Interviewer: Let's begin with the surface the binder covers. The target is a DUF1643 domain-containing protein from Bacillus, and the binder is a minibinder of 63 residues.
Target sequence: MFEKITQTIRLEIMMSKEGNHRYGLLKSWDKKKPMATIITIYPGEAETVISDLTIMLITNHLYSQNFGGFYSVNLFSKLNISNKSKATLTKAYDTTTDEVIRMCTESSKQIIFAWGSLPQTNPIAKRRVDMVIEMLTDQKEKCFFLSNQLGESCFHPLASQVRNMWRIIPYKSDNG
Starting binder sequence: MLEEELEGMSKEEKIRELEKMLAGLYNNYDDDKEFLKQQGINPKEYVEENAEEHKSLIKEIKS

Predicted structure:
Amino acid sequence: MFEKITQTIRLEIMMSKEGNHRYGLLKSWDKKKPMATIITIYPGEAETVISDLTIMLITNHLYSQNFGGFYSVNLFSKLNISNKSKATLTKAYDTTTDEVIRMCTESSKQIIFAWGSLPQTNPIAKRRVDMVIEMLTDQKEKCFFLSNQLGESCFHPLASQVRNMWRIIPYKSDNG
Amino acid sequence: MLEEELEGMSKEEKIRELEKMLAGLYNNYDDDKEFLKQQGINPKEYVEENAEEHKSLIKEIKS
């Protein structure tokens, strides 16, 4: 004879009416535990049931740290961003992108910057990083980087240096 | 555009920034490639295309 253990997971995506932006993804498994917001550079697929590896890595880490769920939000919310013209990045977020980032971060215990290194080599993305950080100035005590074991910032969950072991370091402004 | 984002810098500052970004494209490859694959972006093509853009702009600025 065996016993059943049941777990309910809530998945929600926040989409534009036209279906061309994913503003956020919620995954929640325990309403009694705190939430985190994870900020990456581009959205993954607009799917609720199918998880990509990024969502799986975030889920496993936060569950092990006694979080009850997370919001996944992005510097750019437009779906299907590629290596197309860099000019398209300036139109890949809107005021709803920023509104959703603020809503998710305000309801979270931790805000984890996890956009990786692409902004280091893309000035449009670097400017967007600066905009998002500025918008979160009133919450900076909750802001952290996804870091490697050497304390270097900022990594994406898929980066080989952090894939198997996260280190979260407090955000510190470097004047720019 | 890439050049527009560097506006307001001196000639030497633009070259330094472009060279730093160019080095970053190669130095960050191993950390970037799985994310790029998940996004449907060929990682080698991404690096080559962006590096060529940076190299071309450096050459233009020096001319």
What does that surface look like?

Designer: It is a patchwork of helix ends and loops. The target's Tyr42, Leu118, Pro123 and Leu158 offer greasy or aromatic contact, Lys86, Arg127 and Arg163 bring positive charge, and Thr54, Ser117 and Gln120 can hydrogen-bond. The binder's helix 2 covers most of it, with helices 1 and 3 at the edges. Nothing here comes from laboratory measurement: the structures and the binding outcomes are all computed.

Interviewer: Take phenylalanine in place of the binder's Gln38, in helix 2. Does this change weaken the interaction between the binder and the target?

Designer: Yes, it is predicted to weaken it greatly, so the starting sequence stays the working design. Gln38 packs on the target's Asp52 and Leu158 and hydrogen-bonds to Thr54, through both that residue's side chain and its backbone. The variant has no reliable modelled pose, so its new contacts can't be read. Phenylalanine can't form those side-chain hydrogen bonds, which probably hurts.

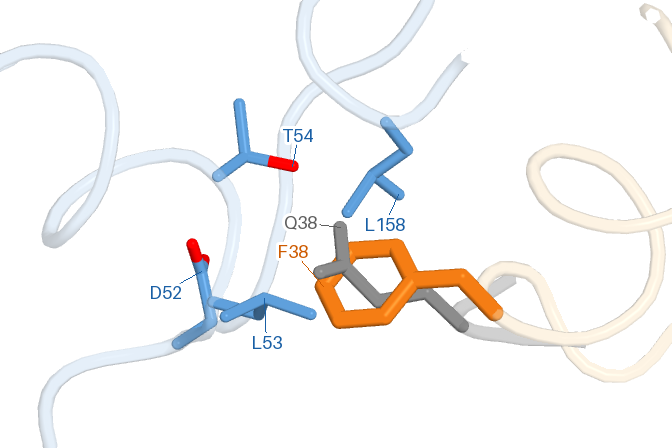
Close-up of phenylalanine in place of Gln38, with the old side chain gray, the new one orange, and the target's Asp52, Leu53, Thr54 and Leu158 blue. The close-ups each come from a single predicted structure, whose polar contacts are dashed; the text goes by what most predictions agree on, which may be fewer bonds.

Interviewer: Next, tyrosine in place of Gly24, also in helix 2. Should it be avoided?

Designer: Yes, predicted binding drops sharply, and the working design is unchanged. Gly24 only grazes the target's Thr121. The model gives no trustworthy placement for the tyrosine variant, but a large side chain where there was none may not fit.

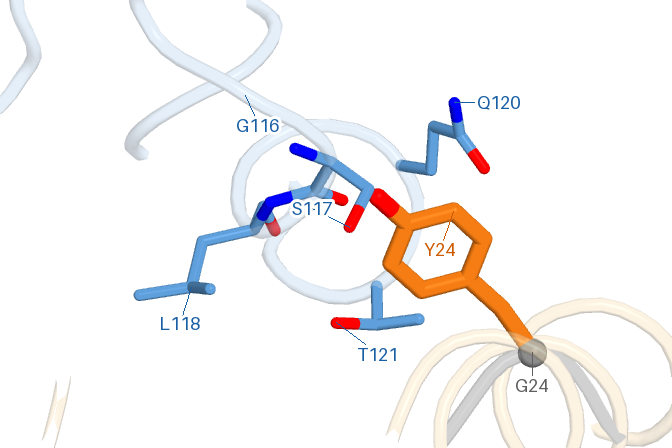
Close-up of tyrosine in place of Gly24, laid onto the earlier design's pose, with the target's Gly116, Ser117, Leu118, Gln120 and Thr121.

Interviewer: Now two changes together: isoleucine in place of Phe35 in helix 2, and glutamate in place of Lys55 in helix 3. True or false: they make a weaker binder of the target.

Designer: False; the pair is predicted to bind better, and both changes carry forward into the new working design. Phe35 packs on the target's Ile41, Tyr42, Leu118 and His156; Ile35 gives up only Ile41. Residue 55 has no steady target contact before or after. Elsewhere, the binder's Met1 gains packing on Ala87, Leu36 on Leu118, and Glu34 a salt bridge with Arg163. Asp31 loses its hydrogen bond to Ser160 and its packing on Gln161, and Gln38 loses Asp52. The new pairing of opposite charges may help, but the credit can't be split between the two changes.

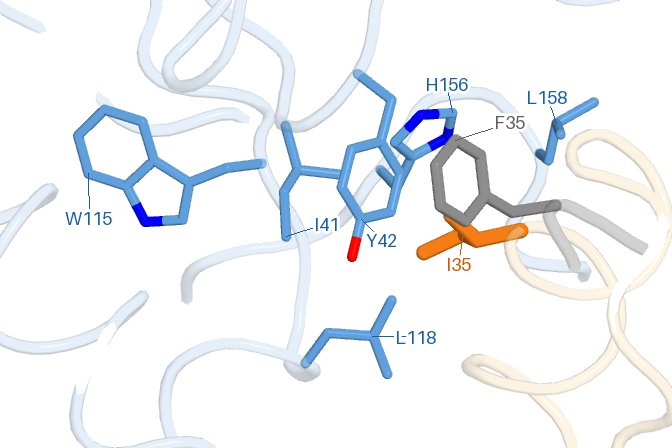
Close-up of isoleucine in place of Phe35, with the target's Ile41, Tyr42, Trp115, Leu118, His156 and Leu158.

Interviewer: On that working design, try tyrosine in place of Gly24 with aspartate in place of Asn42, a loop residue. Does the pair weaken the interaction?

Designer: Yes, the predicted weakening is large, and neither change is kept. Tyr24 now packs on the target's Gln120, while Asp42 comes only loosely near Asn83. Asp31 regains its hydrogen bond to Ser160, but Asn28 loses its hydrogen bond to Gln120 and Glu34 its salt bridge with Arg163. The bulky tyrosine may be crowding Asn28's partner, though this pair alone can't settle which change is to blame.

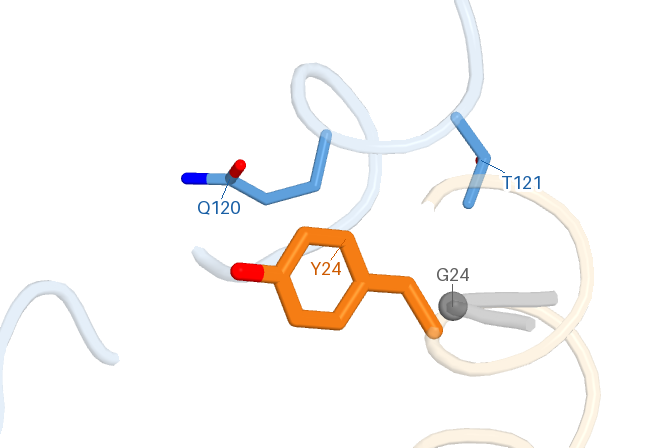
Close-up of tyrosine in place of Gly24, with the target's Gln120 and Thr121.

Interviewer: Then alanine in place of Leu25 and phenylalanine in place of Gln39, both in helix 2. Should this pair be avoided?

Designer: Yes, predicted binding falls a long way, and the working design stands. Leu25 packs on the target's Thr121; Gln39 packs on Tyr42 and hydrogen-bonds to the backbone of Pro43. With no dependable pose for the variant, the replacements' contacts are unknown. Alanine's smaller side chain probably gives up some packing, but the two effects aren't separated.

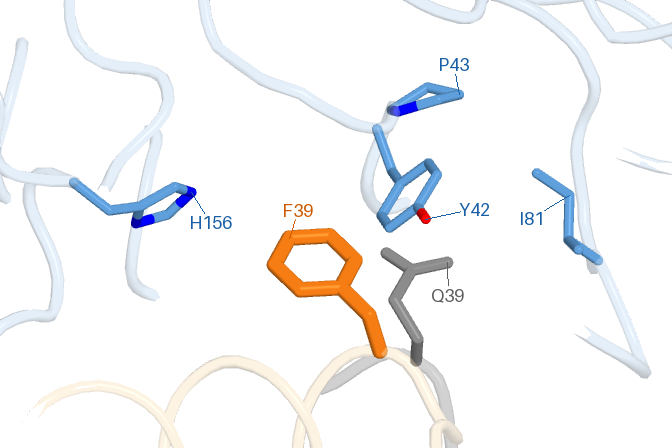
Close-up of phenylalanine in place of Gln39, with the target's Tyr42, Pro43, Ile81 and His156.

Interviewer: True or false: glutamate in place of Met1, in the loop at the start of the chain, makes a weaker binder.

Designer: False; predicted binding barely shifts, and Met1 stays. It packs on the target's Ala87, Thr90 and Ile124, whereas Glu1 only skims Lys86 and Ala87. Glu5 gains packing on Arg127 and Glu49 on Lys84. Those new contacts between opposite charges may make up for the lost greasy ones.

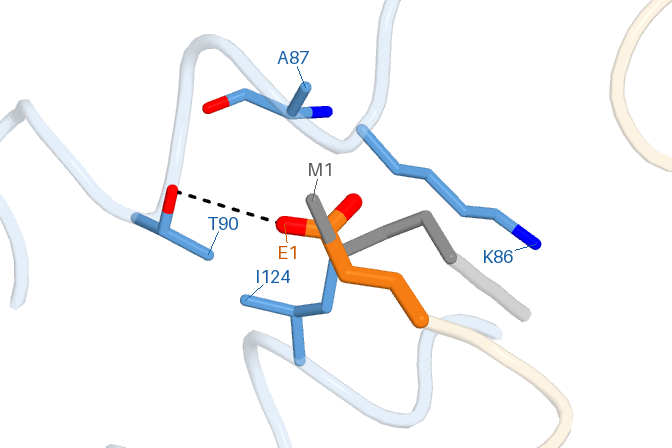
Close-up of glutamate in place of Met1, with the target's Lys86, Ala87, Thr90 and Ile124.

Interviewer: Consider leucine in place of Gln39 together with lysine in place of Glu53, in helix 3. Does this weaken the interaction?

Designer: Yes, by a large margin in the predictions, so both original residues remain. Gln39 holds the target's Tyr42 and the backbone of Pro43, and Glu53 forms a salt bridge with Lys86. No clear pose emerges for the variant. Lysine would set positive charge against positive charge at Lys86, a likely contributor, though leucine's share is unknown.

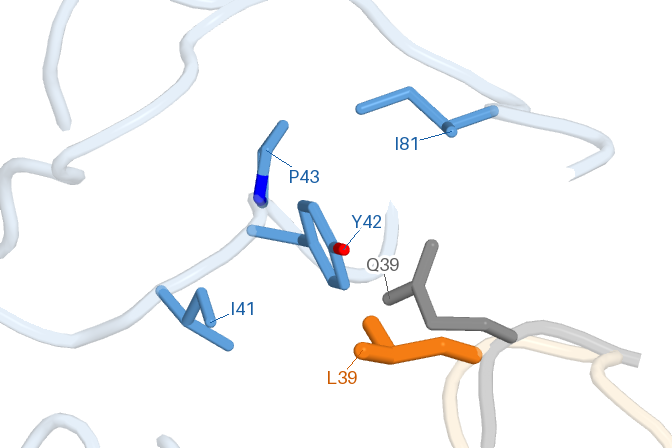
Close-up of leucine in place of Gln39, with the target's Ile41, Tyr42, Pro43 and Ile81.

Interviewer: What about tyrosine in place of Gly24 by itself, on the current working design? Should it be avoided?

Designer: Yes, the predicted drop is again large, and Gly24 stays. Tyr24 packs on the target's Gln120, while Asn28's hydrogen bond to Gln120 and Glu34's salt bridge with Arg163 both vanish. So this change is enough to do the damage without aspartate at position 42. Its bulk is the likely cause.

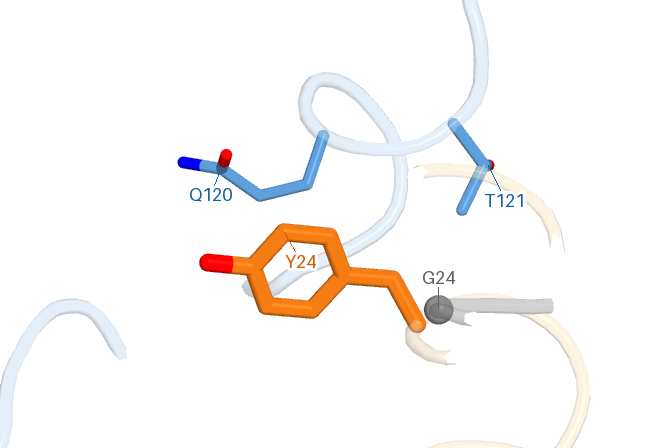
Close-up of tyrosine in place of Gly24 as a single change, with the target's Gln120 and Thr121.

Interviewer: True or false: glutamine in place of Glu34 plus methionine in place of Leu36, both in helix 2, makes a weaker binder.

Designer: True; it is predicted to be much weaker, and the working design holds. Glu34 packs on the target's Leu158 and pairs with Arg163, but Gln34 only brushes both. Leu36 packs on Leu118, where Met36 makes just slight contact. Glutamine has no charge to offer Arg163, which plausibly matters, but the two losses come together.

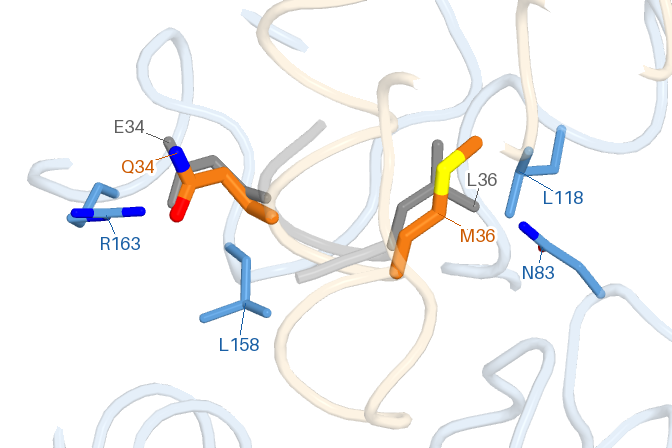
Close-up of glutamine in place of Glu34 and methionine in place of Leu36, with the target's Asn83, Leu118, Leu158 and Arg163.

Interviewer: Does glutamine in place of Tyr46, in helix 3, weaken the interaction?

Designer: Yes, the model predicts a large loss, so Tyr46 stays. It packs on the target's Leu118; Gln46 merely grazes Asn83 and Lys84. Leu36 also loses Leu118, and Glu34 loses Arg163. A polar side chain is probably a poor substitute for an aromatic one against leucine.

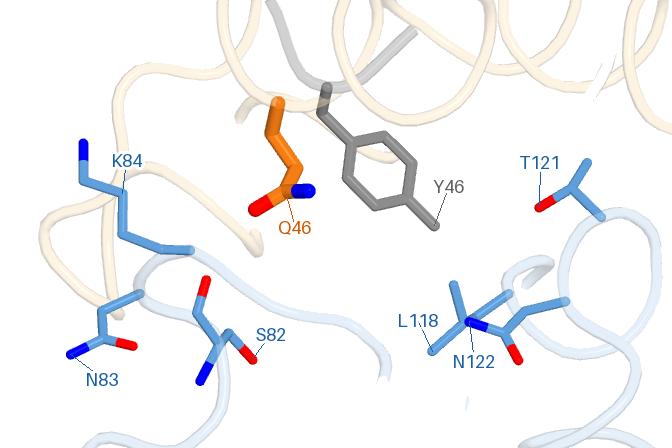
Close-up of glutamine in place of Tyr46, with the target's Ser82, Asn83, Lys84, Leu118, Thr121 and Asn122.

Interviewer: Should arginine in place of Asn27, in helix 2, be avoided?

Designer: Not necessarily; it is predicted to be neutral, and the working design keeps Asn27. That residue has no steady target contact, and Arg27 only touches Gln120 lightly. Met1 loses its packing on Ala87. With so little contact at position 27, there is probably little to gain or lose.

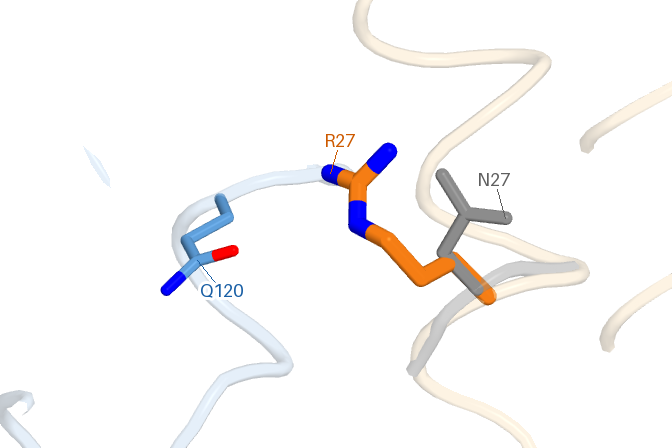
Close-up of arginine in place of Asn27, with the target's Gln120.

Interviewer: True or false: tryptophan in place of Met1 makes the binder weaker.

Designer: False; its predicted binding hardly moves, and Met1 is retained. Trp1 trades packing on the target's Ala87, Thr90 and Ile124 for packing on Lys86. The chain's end seems able to swap one set of contacts for another at little cost.

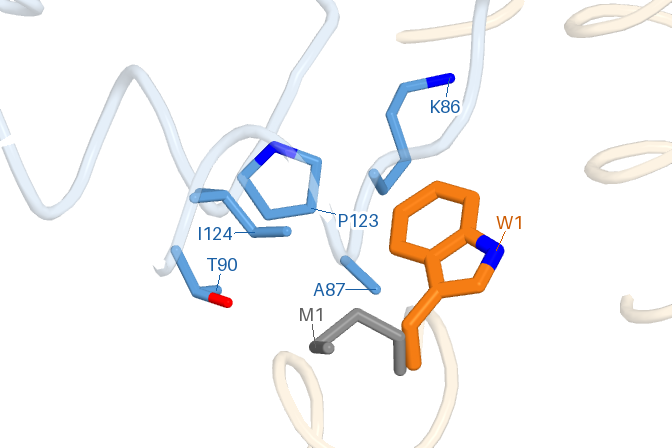
Close-up of tryptophan in place of Met1, with the target's Lys86, Ala87, Thr90, Pro123 and Ile124.

Interviewer: Now serine in place of Glu34 with lysine in place of Gln38. Does the pair weaken the interaction?

Designer: Yes, a large weakening is predicted, and neither is adopted. In the working design, Glu34 packs on the target's Leu158 and pairs with Arg163, while Gln38 packs on Leu158 and hydrogen-bonds to Thr54. The variant's pose is too uncertain to show what replaces them. Serine lacks the charge to pair with Arg163, a probable cost, but lysine's part can't be isolated.

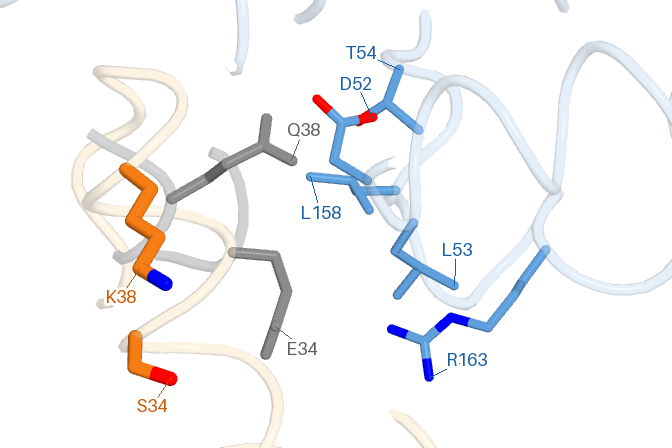
Close-up of lysine in place of Gln38 and serine in place of Glu34, with the target's Asp52, Leu53, Thr54, Leu158 and Arg163.

Interviewer: And serine in place of Met21, in helix 2, again with lysine in place of Gln38: should that be avoided?

Designer: Yes, predicted binding drops heavily, and the working design is untouched. Met21 packs on the target's Thr121 and Pro123, and Gln38 has the contacts just described. Here too the model offers no firm pose. Small, polar serine probably can't replace methionine's greasy packing, but again the changes share the blame.

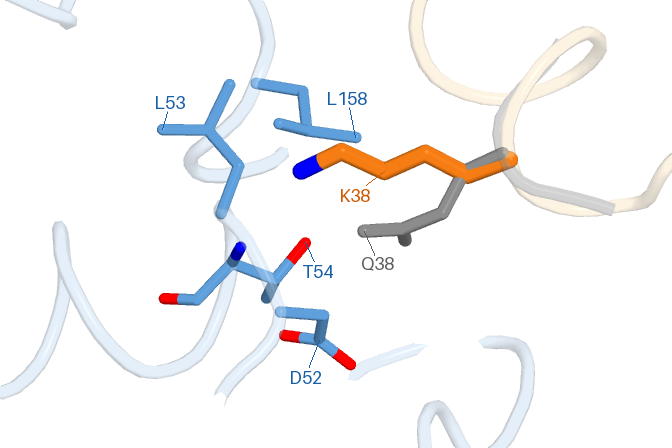
Close-up of lysine in place of Gln38, laid onto the earlier design's pose, with the target's Asp52, Leu53, Thr54 and Leu158.

Interviewer: True or false: phenylalanine in place of His54, in helix 3, makes a weaker binder.

Designer: False; it is predicted to be a better one, and Phe54 joins the working design. Yet the contacts don't explain the gain: His54 lightly touches the target's Lys86 and Thr121, and Phe54 lightly touches Thr121 alone.

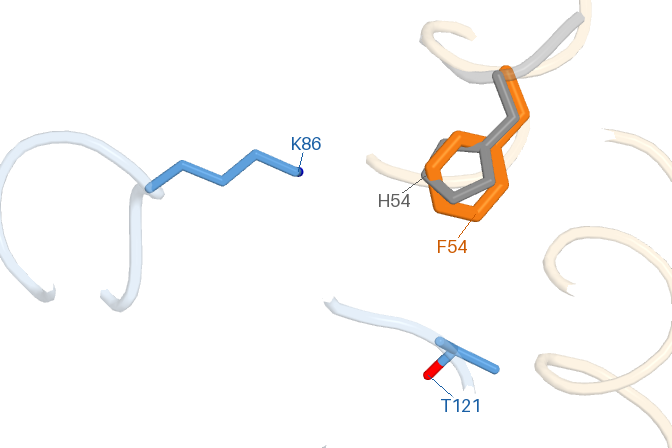
Close-up of phenylalanine in place of His54, with the target's Lys86 and Thr121.

Interviewer: With Phe54 in place, does threonine in place of Asn28, in helix 2, weaken the interaction?

Designer: Yes, and the predicted loss is large, so Asn28 stays. Both residues pack on the target's Ser117, but Thr28 loses the hydrogen bond to Gln120. Met1 also loses its packing on Lys86. Threonine lacks asparagine's amide group, which is probably what Gln120 needs.

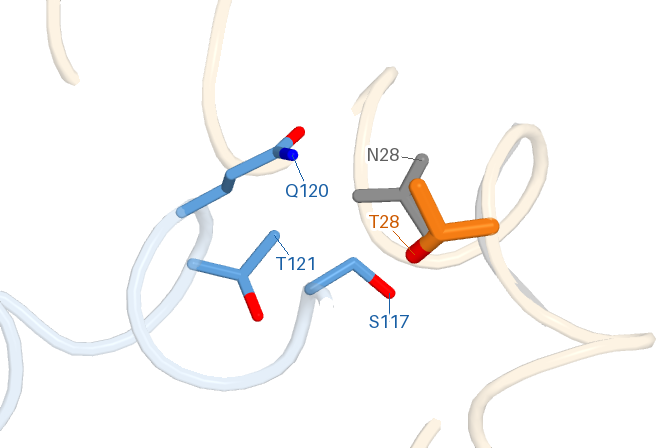
Close-up of threonine in place of Asn28, with the target's Ser117, Gln120 and Thr121.

Interviewer: Should methionine in place of Ile41, in the loop after helix 2, be avoided?

Designer: Not on this evidence; the predicted effect is neutral, and Ile41 is kept. Ile41 packs on the target's Lys84, while Met41 packs on Ile81, Ser82 and Asn83. One greasy side chain replaces another, which may be why the exchange comes out even.

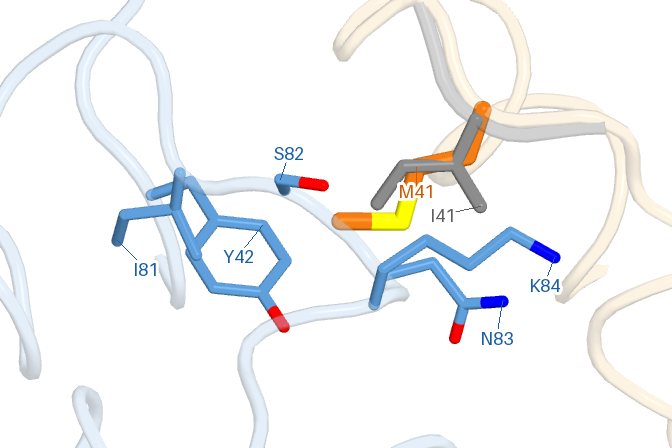
Close-up of methionine in place of Ile41, with the target's Tyr42, Ile81, Ser82, Asn83 and Lys84.

Interviewer: True or false: glycine in place of Glu5, in helix 1, with asparagine in place of Asp32, in helix 2, makes a weaker binder.

Designer: True; the pair is predicted to be far weaker, and the working design keeps both residues. Glu5 packs on the target's Pro123 and Ile124, which Gly5 barely reaches. Asn32 keeps Asp32's packing on Leu118 and its hydrogen bonds to Ser117 and the backbone of Leu118. Nearby, Glu4's backbone hydrogen-bonds to Arg127, Leu6 packs on Pro123, and Glu17 pairs with Lys126, but Met1 loses Ala87 and Asn50 its hydrogen bond to Lys86. Glycine has no side chain to pack with, a likely factor, though the pair doesn't prove it.

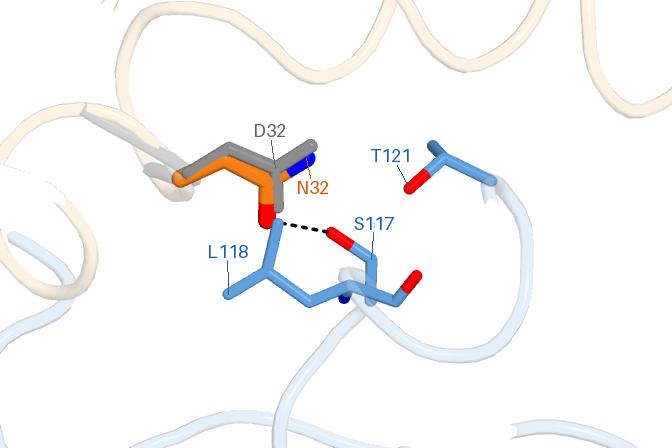
Close-up of asparagine in place of Asp32, with the target's Ser117, Leu118 and Thr121.

Interviewer: Finally for these positions, leucine in place of Glu5 with isoleucine in place of Gln39. Does that weaken the interaction?

Designer: No, the predicted interaction is essentially unaffected, and the working design stays as it is. Leu5 still packs on the target's Pro123 but loses Ile124. Ile39 keeps Tyr42 but gives up Lys84 and the hydrogen bond to the backbone of Pro43. Gln38 gains Asp52 and Glu49 a hydrogen bond to Asn83, while Met1 loses Lys86 and Ala87. The greasy contacts that remain may offset the polar one that is lost.

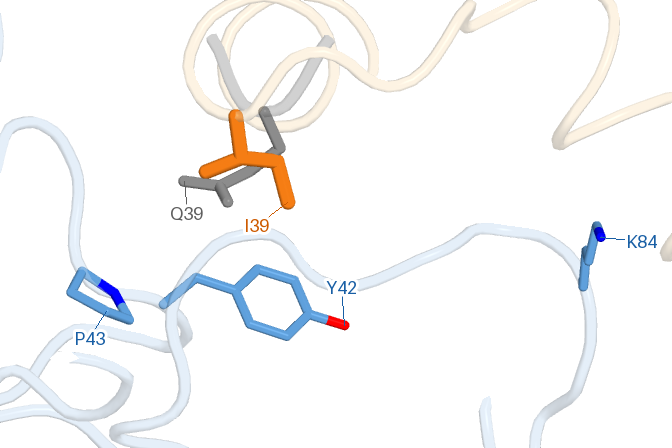
Close-up of isoleucine in place of Gln39, with the target's Tyr42, Pro43 and Lys84.

Interviewer: Which design comes out on top overall?

Designer: The working design with isoleucine at 35, glutamate at 55 and phenylalanine at 54. It is predicted to bind far better than the starting sequence, with a confidently modelled interface.
Final binder sequence: MLEEELEGMSKEEKIRELEKMLAGLYNNYDDDKEILKQQGINPKEYVEENAEEFESLIKEIKS

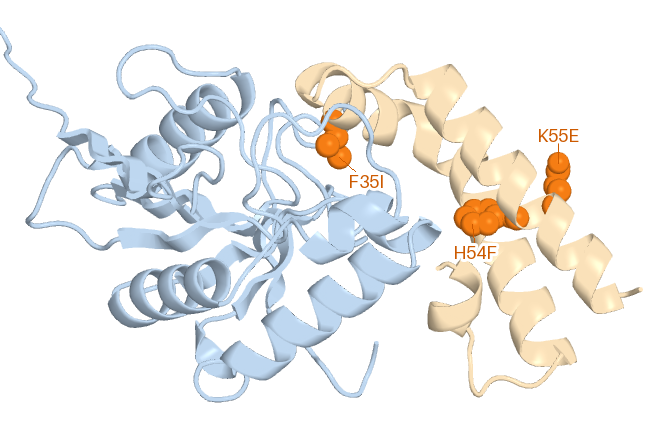
The whole final complex, with the target pale blue, the binder pale orange, and the side chains that differ from the start shown as orange spheres.

Interviewer: So what does this target want from a binder?

Designer: The predictions favor a helix 2 that fits closely and mixes greasy with polar side chains. The clearest evidence comes from single changes. Position 24 wants glycine, since tyrosine fails there repeatedly. Position 28 wants asparagine for the target's Gln120, and position 46 an aromatic side chain on Leu118. Position 38 favors glutamine near Thr54 over phenylalanine; lysine appears only in failing pairs.

Other lessons are more tentative, because changes came together. An acid at 34 suits Arg163 and an acid at 53 suits Lys86, so losing or reversing those charges looks risky. Greasy side chains at 21, 25 and 36 seem worth keeping against Thr121, Pro123 and Leu118. Isoleucine at 35 does well alongside glutamate at 55, and phenylalanine at 54 helps for reasons the contacts leave open.

Position 5 seems to need a side chain that packs on Pro123 more than it needs a charge: leucine is tolerated there, while glycine appears in a failing pair. Position 39 accepts isoleucine in that same tolerated pair, but phenylalanine and leucine occur only in failing ones. Positions 1, 27 and 41 are forgiving in the changes tried, so they offer room to vary but have yet to yield a predicted gain.